Tuning an antibody Fv against a Solwaraspora monooxygenase family protein

The target is an antibiotic biosynthesis monooxygenase family protein from an unclassified Solwaraspora: MAAPQTARAPEAPEASQTDQWPESATAYRVLLRMQVKAGQDDQFVRAWCSGAATIAAEAAQLGQSLSRSDTEPGVYYIVSDWTDEASFRDYEQSDRHQEHRARLHPYRESGSMSTMTVVAVRPADAAGPRAGDGAGPPAADGADR

The starting Fv is: VH: QVQLQQSGADLVRPGASVKLSCTASGFKFTNHLMHWVKQRPEQGLEWIGRIKPKNGETKYAPKFQDKATLTADTSSNTAYLQLSSLTSEDTAVYYCGRGISIASWGQGTTLTVSS VL: DIVMTQSQKLMSTSVGDRVSITCKASQIVDEDVAWYQQKPGQSPKPLIYLASTRQTGVPDRFTGSGSGTDFTLTINNVQSDDLADYFCLQYYTEPLTFGAGTKLELK

The two are predicted to dock like this:
Amino acid sequence: MAAPQTARAPEAPEASQTDQWPESATAYRVLLRMQVKAGQDDQFVRAWCSGAATIAAEAAQLGQSLSRSDTEPGVYYIVSDWTDEASFRDYEQSDRHQEHRARLHPYRESGSMSTMTVVAVRPADAAGPRAGDGAGPPAADGADR
Amino acid sequence: QVQLQQSGADLVRPGASVKLSCTASGFKFTNHLMHWVKQRPEQGLEWIGRIKPKNGETKYAPKFQDKATLTADTSSNTAYLQLSSLTSEDTAVYYCGRGISIASWGQGTTLTVSS
Amino acid sequence: DIVMTQSQKLMSTSVGDRVSITCKASQIVDEDVAWYQQKPGQSPKPLIYLASTRQTGVPDRFTGSGSGTDFTLTINNVQSDDLADYFCLQYYTEPLTFGAGTKLELK
Repeated sequence: MAAPQTARAPEAPEASQTDQWPESATAYRVLLRMQVKAGQDDQFVRAWCSGAATIAAEAAQLGQSLSRSDTEPGVYYIVSDWTDEASFRDYEQSDRHQEHRARLHPYRESGSMSTMTVVAVRPADAAGPRAGDGAGPPAADGADR
Repeated sequence: QVQLQQSGADLVRPGASVKLSCTASGFKFTNHLMHWVKQRPEQGLEWIGRIKPKNGETKYAPKFQDKATLTADTSSNTAYLQLSSLTSEDTAVYYCGRGISIASWGQGTTLTVSS
Repeated sequence: DIVMTQSQKLMSTSVGDRVSITCKASQIVDEDVAWYQQKPGQSPKPLIYLASTRQTGVPDRFTGSGSGTDFTLTINNVQSDDLADYFCLQYYTEPLTFGAGTKLELK
């Protein structure tokens, strides 16, 4: 057999009979874009972090992050992943979410939301090669709005 | 699936009191605000108030502060609206609602105060 | 109290048209506006919240827009089933307040 038959070496997972993309890798993803008031960045980040435990306690919450835009002054993005849309919508209407919104509201000017379904995931092969890289400062998980 | 089932139509005399009910299912009752809304043809939709079932905390629109009392029973997942000193102005359809943006509505209860 | 004004009480349209229903808040309410459809004898049906987010199951011909004080519900390609009353709500602050409604009817 010629060496080219190793051609599938990197092996992008194939979805033939193996179903490389289990349902547990699928998520309902919420993307929030928030314009923060000038000079209020630290307060906004601190408020988001202080609310993080509320969302982290949700069984359906798969994780979340707060990112600062490198290209849009004062803009922050929150990505949160959920097991399904219904679980997100239940949280979204809850009084816990209202309380989290109230904590963020003084420091933001505007916000918008996009929702999406994760349809494919390609994890890195192994976390080991990057294990022990210096992590940045501890980031708290947060609740979104 | 979220459902809000309201008590049936009621006919009452002026000066009496009435207690309307709203039984919730399909969500954790203690996690969501429960609202009450009044509708009359000429006056549109009027927010009466809301309750946090978890702790019983209420807020009322000023117009209803002395008219309405909101309560909730977490053992039966039921919110209540009590209206006192009824007059013909209280003749309306009353709705219960769930969530920050009132994302779910009951079917409504028609209250008629005999005039 | 924040007053929500729907200046259009009645709008006449034809099937296939594009209609825009407006709602103006007396104070800034950010994006905390919802829209409801109501037909005779029925409870209000949620359409839009957070100014522009469709409720699950609402057709994409319904779109919401606006921020601050000026809000619009747009219905593209109007269908006969869309003939109803439409209400806005602000939930930015208590007391929550509704617009007086806009009735959409067929020409």

The site centres on a largely helical, charged stretch of the target from Arg89 to His105, and continues through Arg108 into a strand reaching Met113. Antibody residues are marked heavy or light and numbered sequentially along each chain; all others belong to the target. Every structure and binding outcome here is computed, not measured. Each step starts from the baseline, the best design so far.

Step 1. Heavy His32, in CDR-H1, hydrogen-bonds to Asp90 and the Gln93 backbone and rests against Ser94. What does heavy His32 to Tyr do?

Prediction: Binding is weaker, and histidine stays. Tyrosine still lies against Gln93 and Ser94 but makes neither hydrogen bond, and light Glu31 loses its salt bridge to Arg108. The larger ring probably cannot reproduce histidine's bonding geometry.

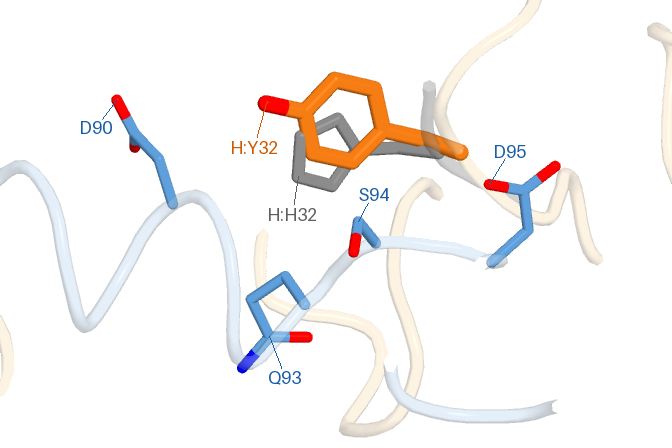
Heavy His32 to Tyr near Asp90, Gln93 and Ser94, with the old side chain gray, the new one orange and target residues blue. The close-ups each come from a single predicted structure, whose polar contacts are dashed; a bond that most other predictions lack is treated as absent in the text.

Step 2. Heavy Gly99, in CDR-H3, grazes Gln93, while light Tyr92, in CDR-L3, leans on His105. What follows from heavy Gly99 to Leu with light Tyr92 to Phe?

Prediction: The pair greatly weakens predicted binding and is dropped. No reliable complex emerges, so contacts cannot show whether the added bulk or the missing hydroxyl matters.

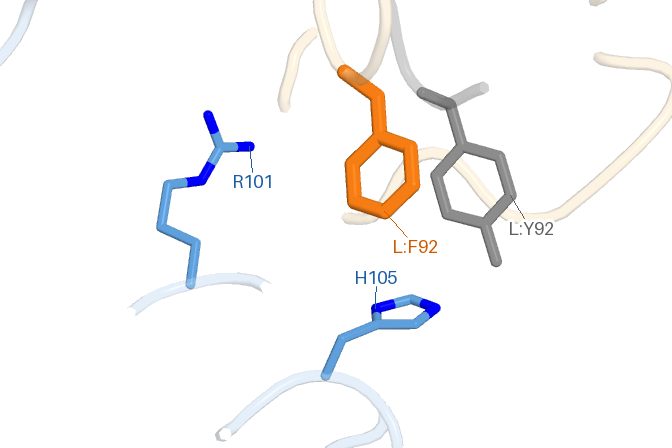
Light Tyr92 to Phe beside Arg101 and His105.

Step 3. Heavy Phe27, in CDR-H1, brushes Asp90, and heavy Ser101, in CDR-H3, hydrogen-bonds to Gln93 through both backbone and side chain. How does heavy Phe27 to Leu with heavy Ser101 to Ala fare?

Prediction: Binding comes out weaker, so the baseline stands. Leucine remains peripheral, and alanine keeps only the backbone bond. The lost hydroxyl is a plausible cause, though neither mutation is tested alone.

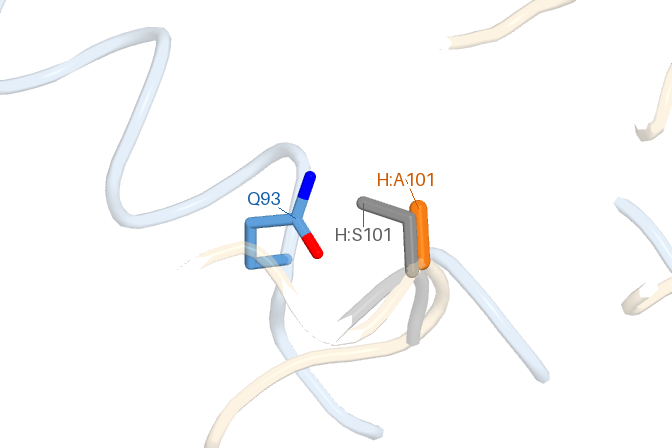
Heavy Ser101 to Ala next to Gln93.

Step 4. Heavy Lys54, in CDR-H2, has no lasting contact with the target. Does heavy Lys54 to Arg matter?

Prediction: Modelled binding is stronger, and arginine joins the baseline. It forms a salt bridge with Asp95, probably because its longer side chain and broad guanidinium group reach the carboxylate more easily.

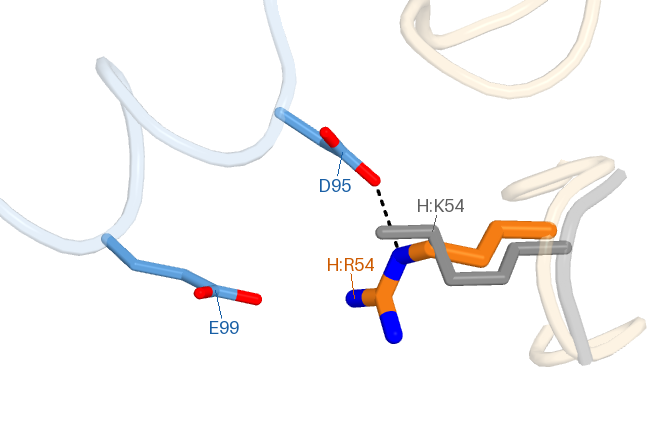
Heavy Lys54 to Arg with Asp95 and Glu99.

Step 5. Heavy Leu33, in CDR-H1, skims Asp95 and Gln98, and heavy Ser101 bonds to Gln93. What comes of heavy Leu33 to Phe plus heavy Ser101 to Arg?

Prediction: Much weaker binding is expected, and neither is kept. The antibody cannot be placed with confidence. Both side chains grow, so crowding is possible, but there are no contacts to confirm it.

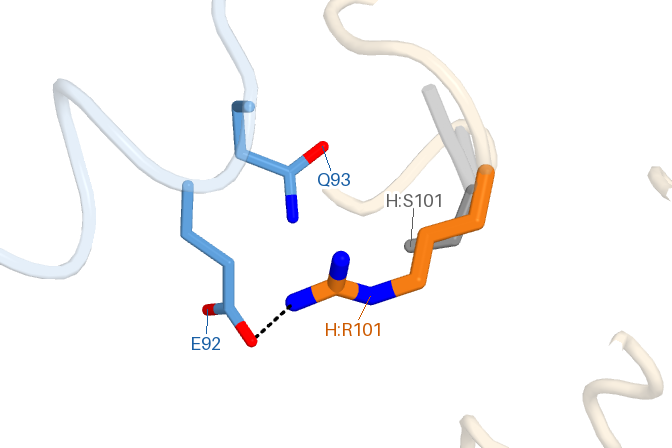
Heavy Ser101 to Arg near Glu92 and Gln93.

Step 6. Heavy Ile100, in CDR-H3, nestles against Gln93, His97 and Gln98. Light Glu31, in CDR-L1, pairs with Arg108 and contacts Ser110 and Gly111. What about heavy Ile100 to Ala with light Glu31 to Asn?

Prediction: Computed binding is far weaker, and both are discarded. Alanine packs against Gln98 alone and loses one of two backbone bonds to Gln93, while asparagine reduces the Arg108 salt bridge to a hydrogen bond. Lost packing and lost charge may both contribute.

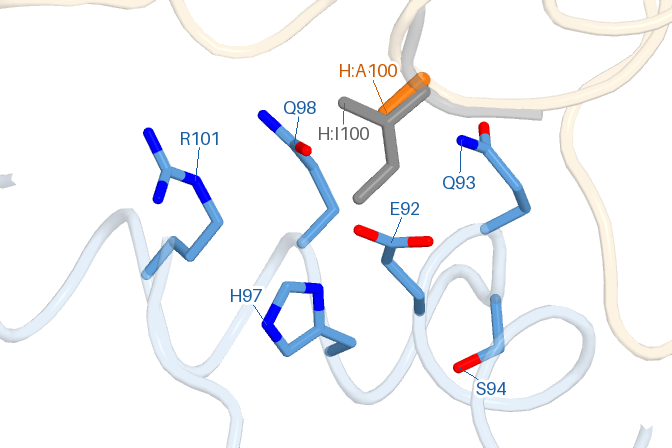
Heavy Ile100 to Ala among Gln93, His97 and Gln98.

Step 7. Heavy Asn31, in CDR-H1, bonds backbone to backbone with Asp95, the salt-bridge partner of heavy Arg54. What is the effect of heavy Asn31 to Asp with heavy Arg54 to Lys?

Prediction: Binding weakens, leaving the baseline as it is. Aspartate gains a salt bridge to Arg96, but lysine gives up the one to Asp95. The new pairing apparently fails to make up for reversing step 4.

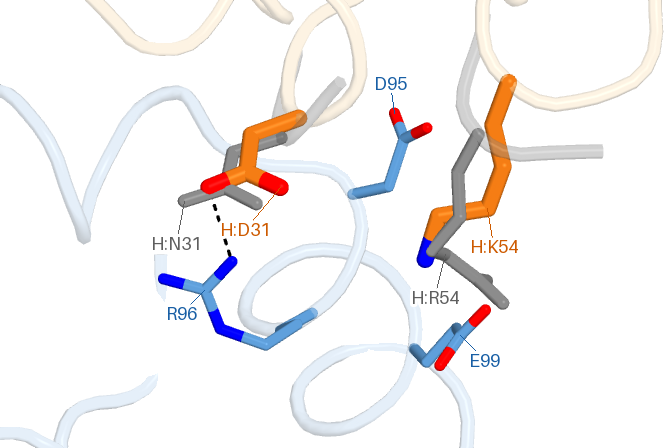
Heavy Asn31 to Asp and heavy Arg54 to Lys around Asp95, Arg96 and Glu99.

Step 8. In CDR-L1, light Glu31 and light Asp32 form salt bridges with Arg108 and Arg101 respectively. What happens with light Glu31 to Asn and light Asp32 to Phe?

Prediction: This variant is predicted to bind much more weakly and is set aside. It has no dependable pose, but removing two acids that face arginines is a reasonable suspect, as is the bulky ring.

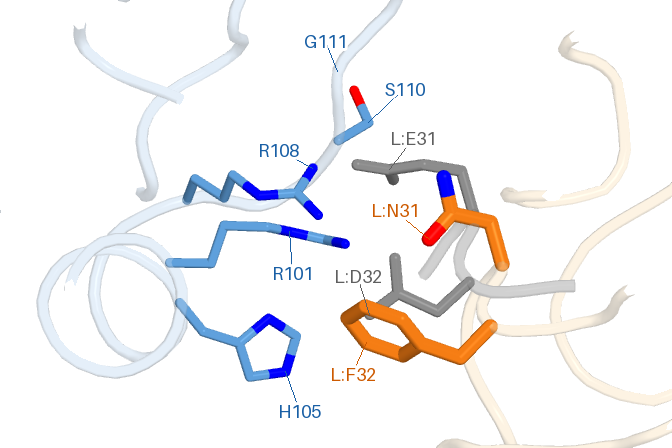
Light Glu31 to Asn and light Asp32 to Phe by Arg101, His105 and Arg108.

Step 9. Heavy Asn31 holds the Asp95 backbone, and light Asp30, in CDR-L1, has a salt bridge to Arg108. Where do heavy Asn31 to Lys and light Asp30 to Ala lead?

Prediction: Together they strengthen predicted binding, and both carry forward. Lysine keeps the backbone bond and adds salt bridges to Glu58 and Asp90, while heavy Leu33 settles against Asp95 and Gln98. Alanine gives up its bridge. The lysine's fit to two acids is the likelier benefit, though the pair shares the credit.

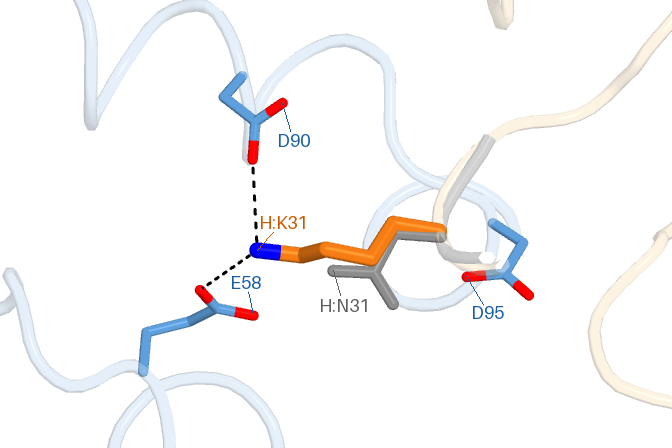
Heavy Asn31 to Lys with Glu58, Asp90 and Asp95.

Step 10. Heavy Leu33 now touches Asp95 and Gln98. Heavy Lys52, in CDR-H2, contacts both and forms a salt bridge with Glu99. How do heavy Leu33 to Lys and heavy Lys52 to Ser compare?

Prediction: Modelled binding is weaker, so neither is adopted. The new lysine bonds to Asp95 and Gln98, but serine loses Glu99, and the bridges from heavy Lys31 to Asp90 and heavy Arg54 to Asp95 vanish. Moving the charge seems to cost more pairings than it creates.

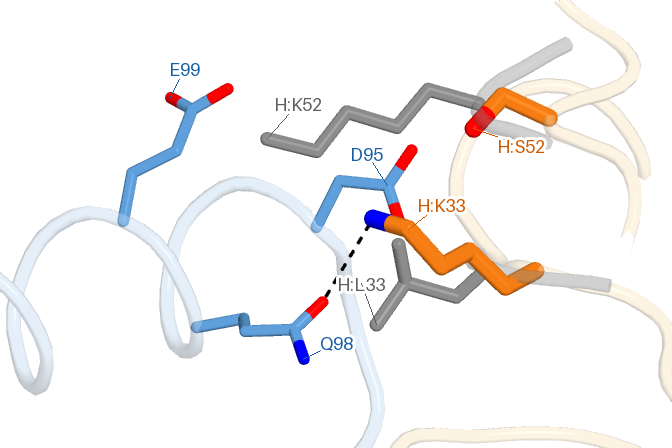
Heavy Leu33 to Lys and heavy Lys52 to Ser near Asp95, Gln98 and Glu99.

Step 11. Heavy Ser101 bonds to Gln93, and light Asp32 engages Arg101 and His105. What results from heavy Ser101 to Asp with light Asp32 to Ala?

Prediction: Binding is much weaker, and the baseline holds. Without a trustworthy complex, the cause stays open. Each mutation alters the charge at a position that already has a polar partner, so either could be responsible.

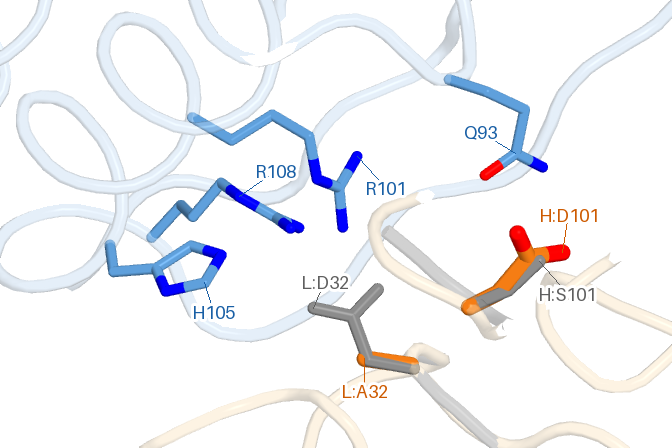
Light Asp32 to Ala and heavy Ser101 to Asp, overlaid on the baseline's pose with Gln93, Arg101, His105 and Arg108.

Step 12. Light Thr53, in CDR-L2, sits against Met113. What does light Thr53 to Val change?

Prediction: Expected binding is about the same, and threonine remains. The similarly shaped valine also touches Met113, suggesting that the hydroxyl adds little.

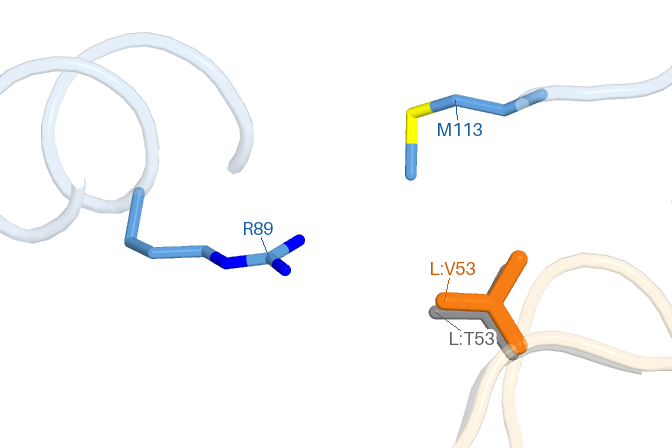
Light Thr53 to Val beside Arg89 and Met113.

Step 13. Heavy Ala103, in CDR-H3, rests on Gln93. How does heavy Ala103 to Pro turn out?

Prediction: There is little difference in computed binding, so alanine is retained. Proline preserves the contact. The Gln93 backbone loses a bond to heavy Ile100 and gains one to heavy His32, which may roughly cancel.

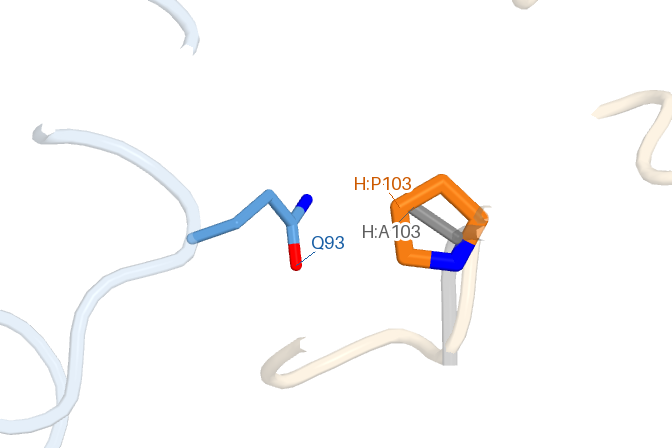
Heavy Ala103 to Pro next to Gln93.

Step 14. Heavy Ile100 lies against Gln93, His97 and Gln98, while light Asp32 bonds to Arg101 and His105. What do heavy Ile100 to Val and light Asp32 to Glu bring?

Prediction: Stronger binding is predicted, and both enter the baseline. Valine loses His97 but keeps its other packing and both backbone bonds to Gln93. Glutamate retains its partners and adds a salt bridge to Arg108. Its extra reach may explain the gain, but the two mutations are not separated.

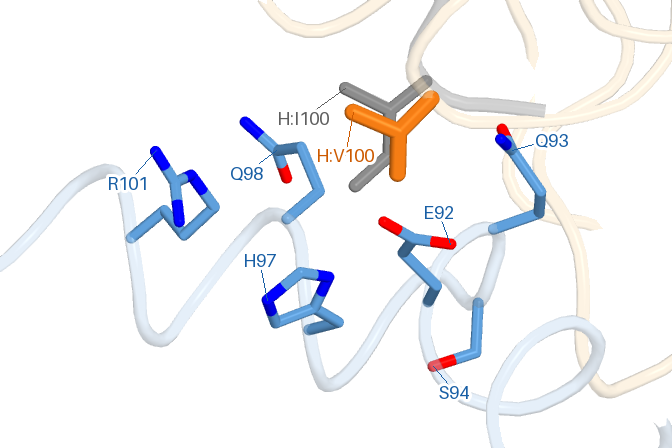
Heavy Ile100 to Val among Gln93, His97, Gln98 and Arg101.

Step 15. Heavy Arg54 pairs with Asp95 but also lies against the like-charged Arg96. What does heavy Arg54 to Ser do?

Prediction: Binding is modelled as weaker, and arginine stays. Serine scarcely reaches Asp95, and heavy Lys52 loses its bond to Gln98. Consistent with step 4, the salt bridge appears to be worth any repulsion from Arg96.

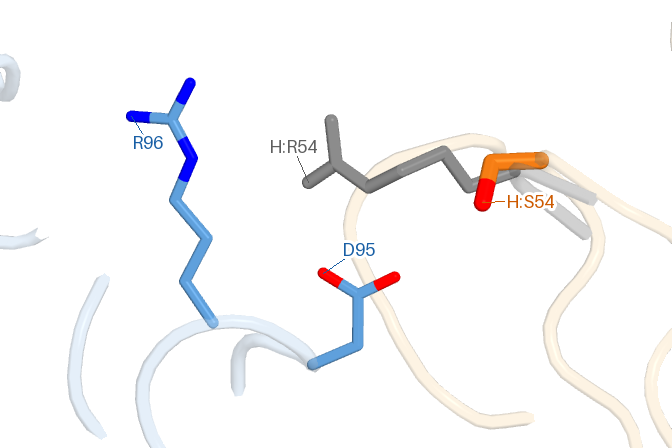
Heavy Arg54 to Ser with Asp95 and Arg96.

The best design comes from step 14, with predicted binding far stronger than at the start. It carries heavy Lys31, heavy Arg54, heavy Val100, light Ala30 and light Glu32: VH: QVQLQQSGADLVRPGASVKLSCTASGFKFTKHLMHWVKQRPEQGLEWIGRIKPRNGETKYAPKFQDKATLTADTSSNTAYLQLSSLTSEDTAVYYCGRGVSIASWGQGTTLTVSS VL: DIVMTQSQKLMSTSVGDRVSITCKASQIVAEEVAWYQQKPGQSPKPLIYLASTRQTGVPDRFTGSGSGTDFTLTINNVQSDDLADYFCLQYYTEPLTFGAGTKLELK

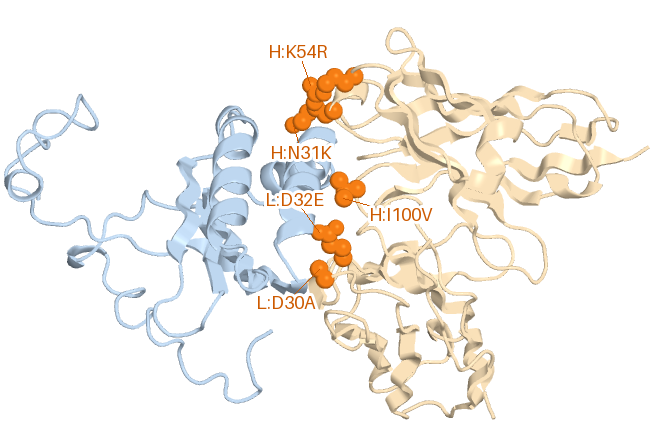
The final complex, with the target pale blue, the antibody pale orange and the mutated side chains as orange spheres.

The predictions favor a binder that mirrors the target's charges. Heavy Lys31, heavy Lys52 and heavy Arg54 meet the acidic Glu58, Asp90, Asp95 and Glu99, with the arginine best supported because it is tested alone. Glutamates at light 31 and 32 meet Arg101 and Arg108. Around Gln93, the predictions favor histidine at heavy 32, a branched aliphatic side chain at heavy 100 and serine at heavy 101. Light 53 tolerates valine, and heavy 103 tolerates proline.

They disfavor tyrosine at heavy 32 and serine or lysine at heavy 54. On the less certain evidence of paired mutations, they also argue against neutralizing light 31 or 32, trimming heavy 100 to alanine, replacing heavy Ser101, shifting the lysine from heavy 52 to 33, and adding bulk at heavy 33 or 99.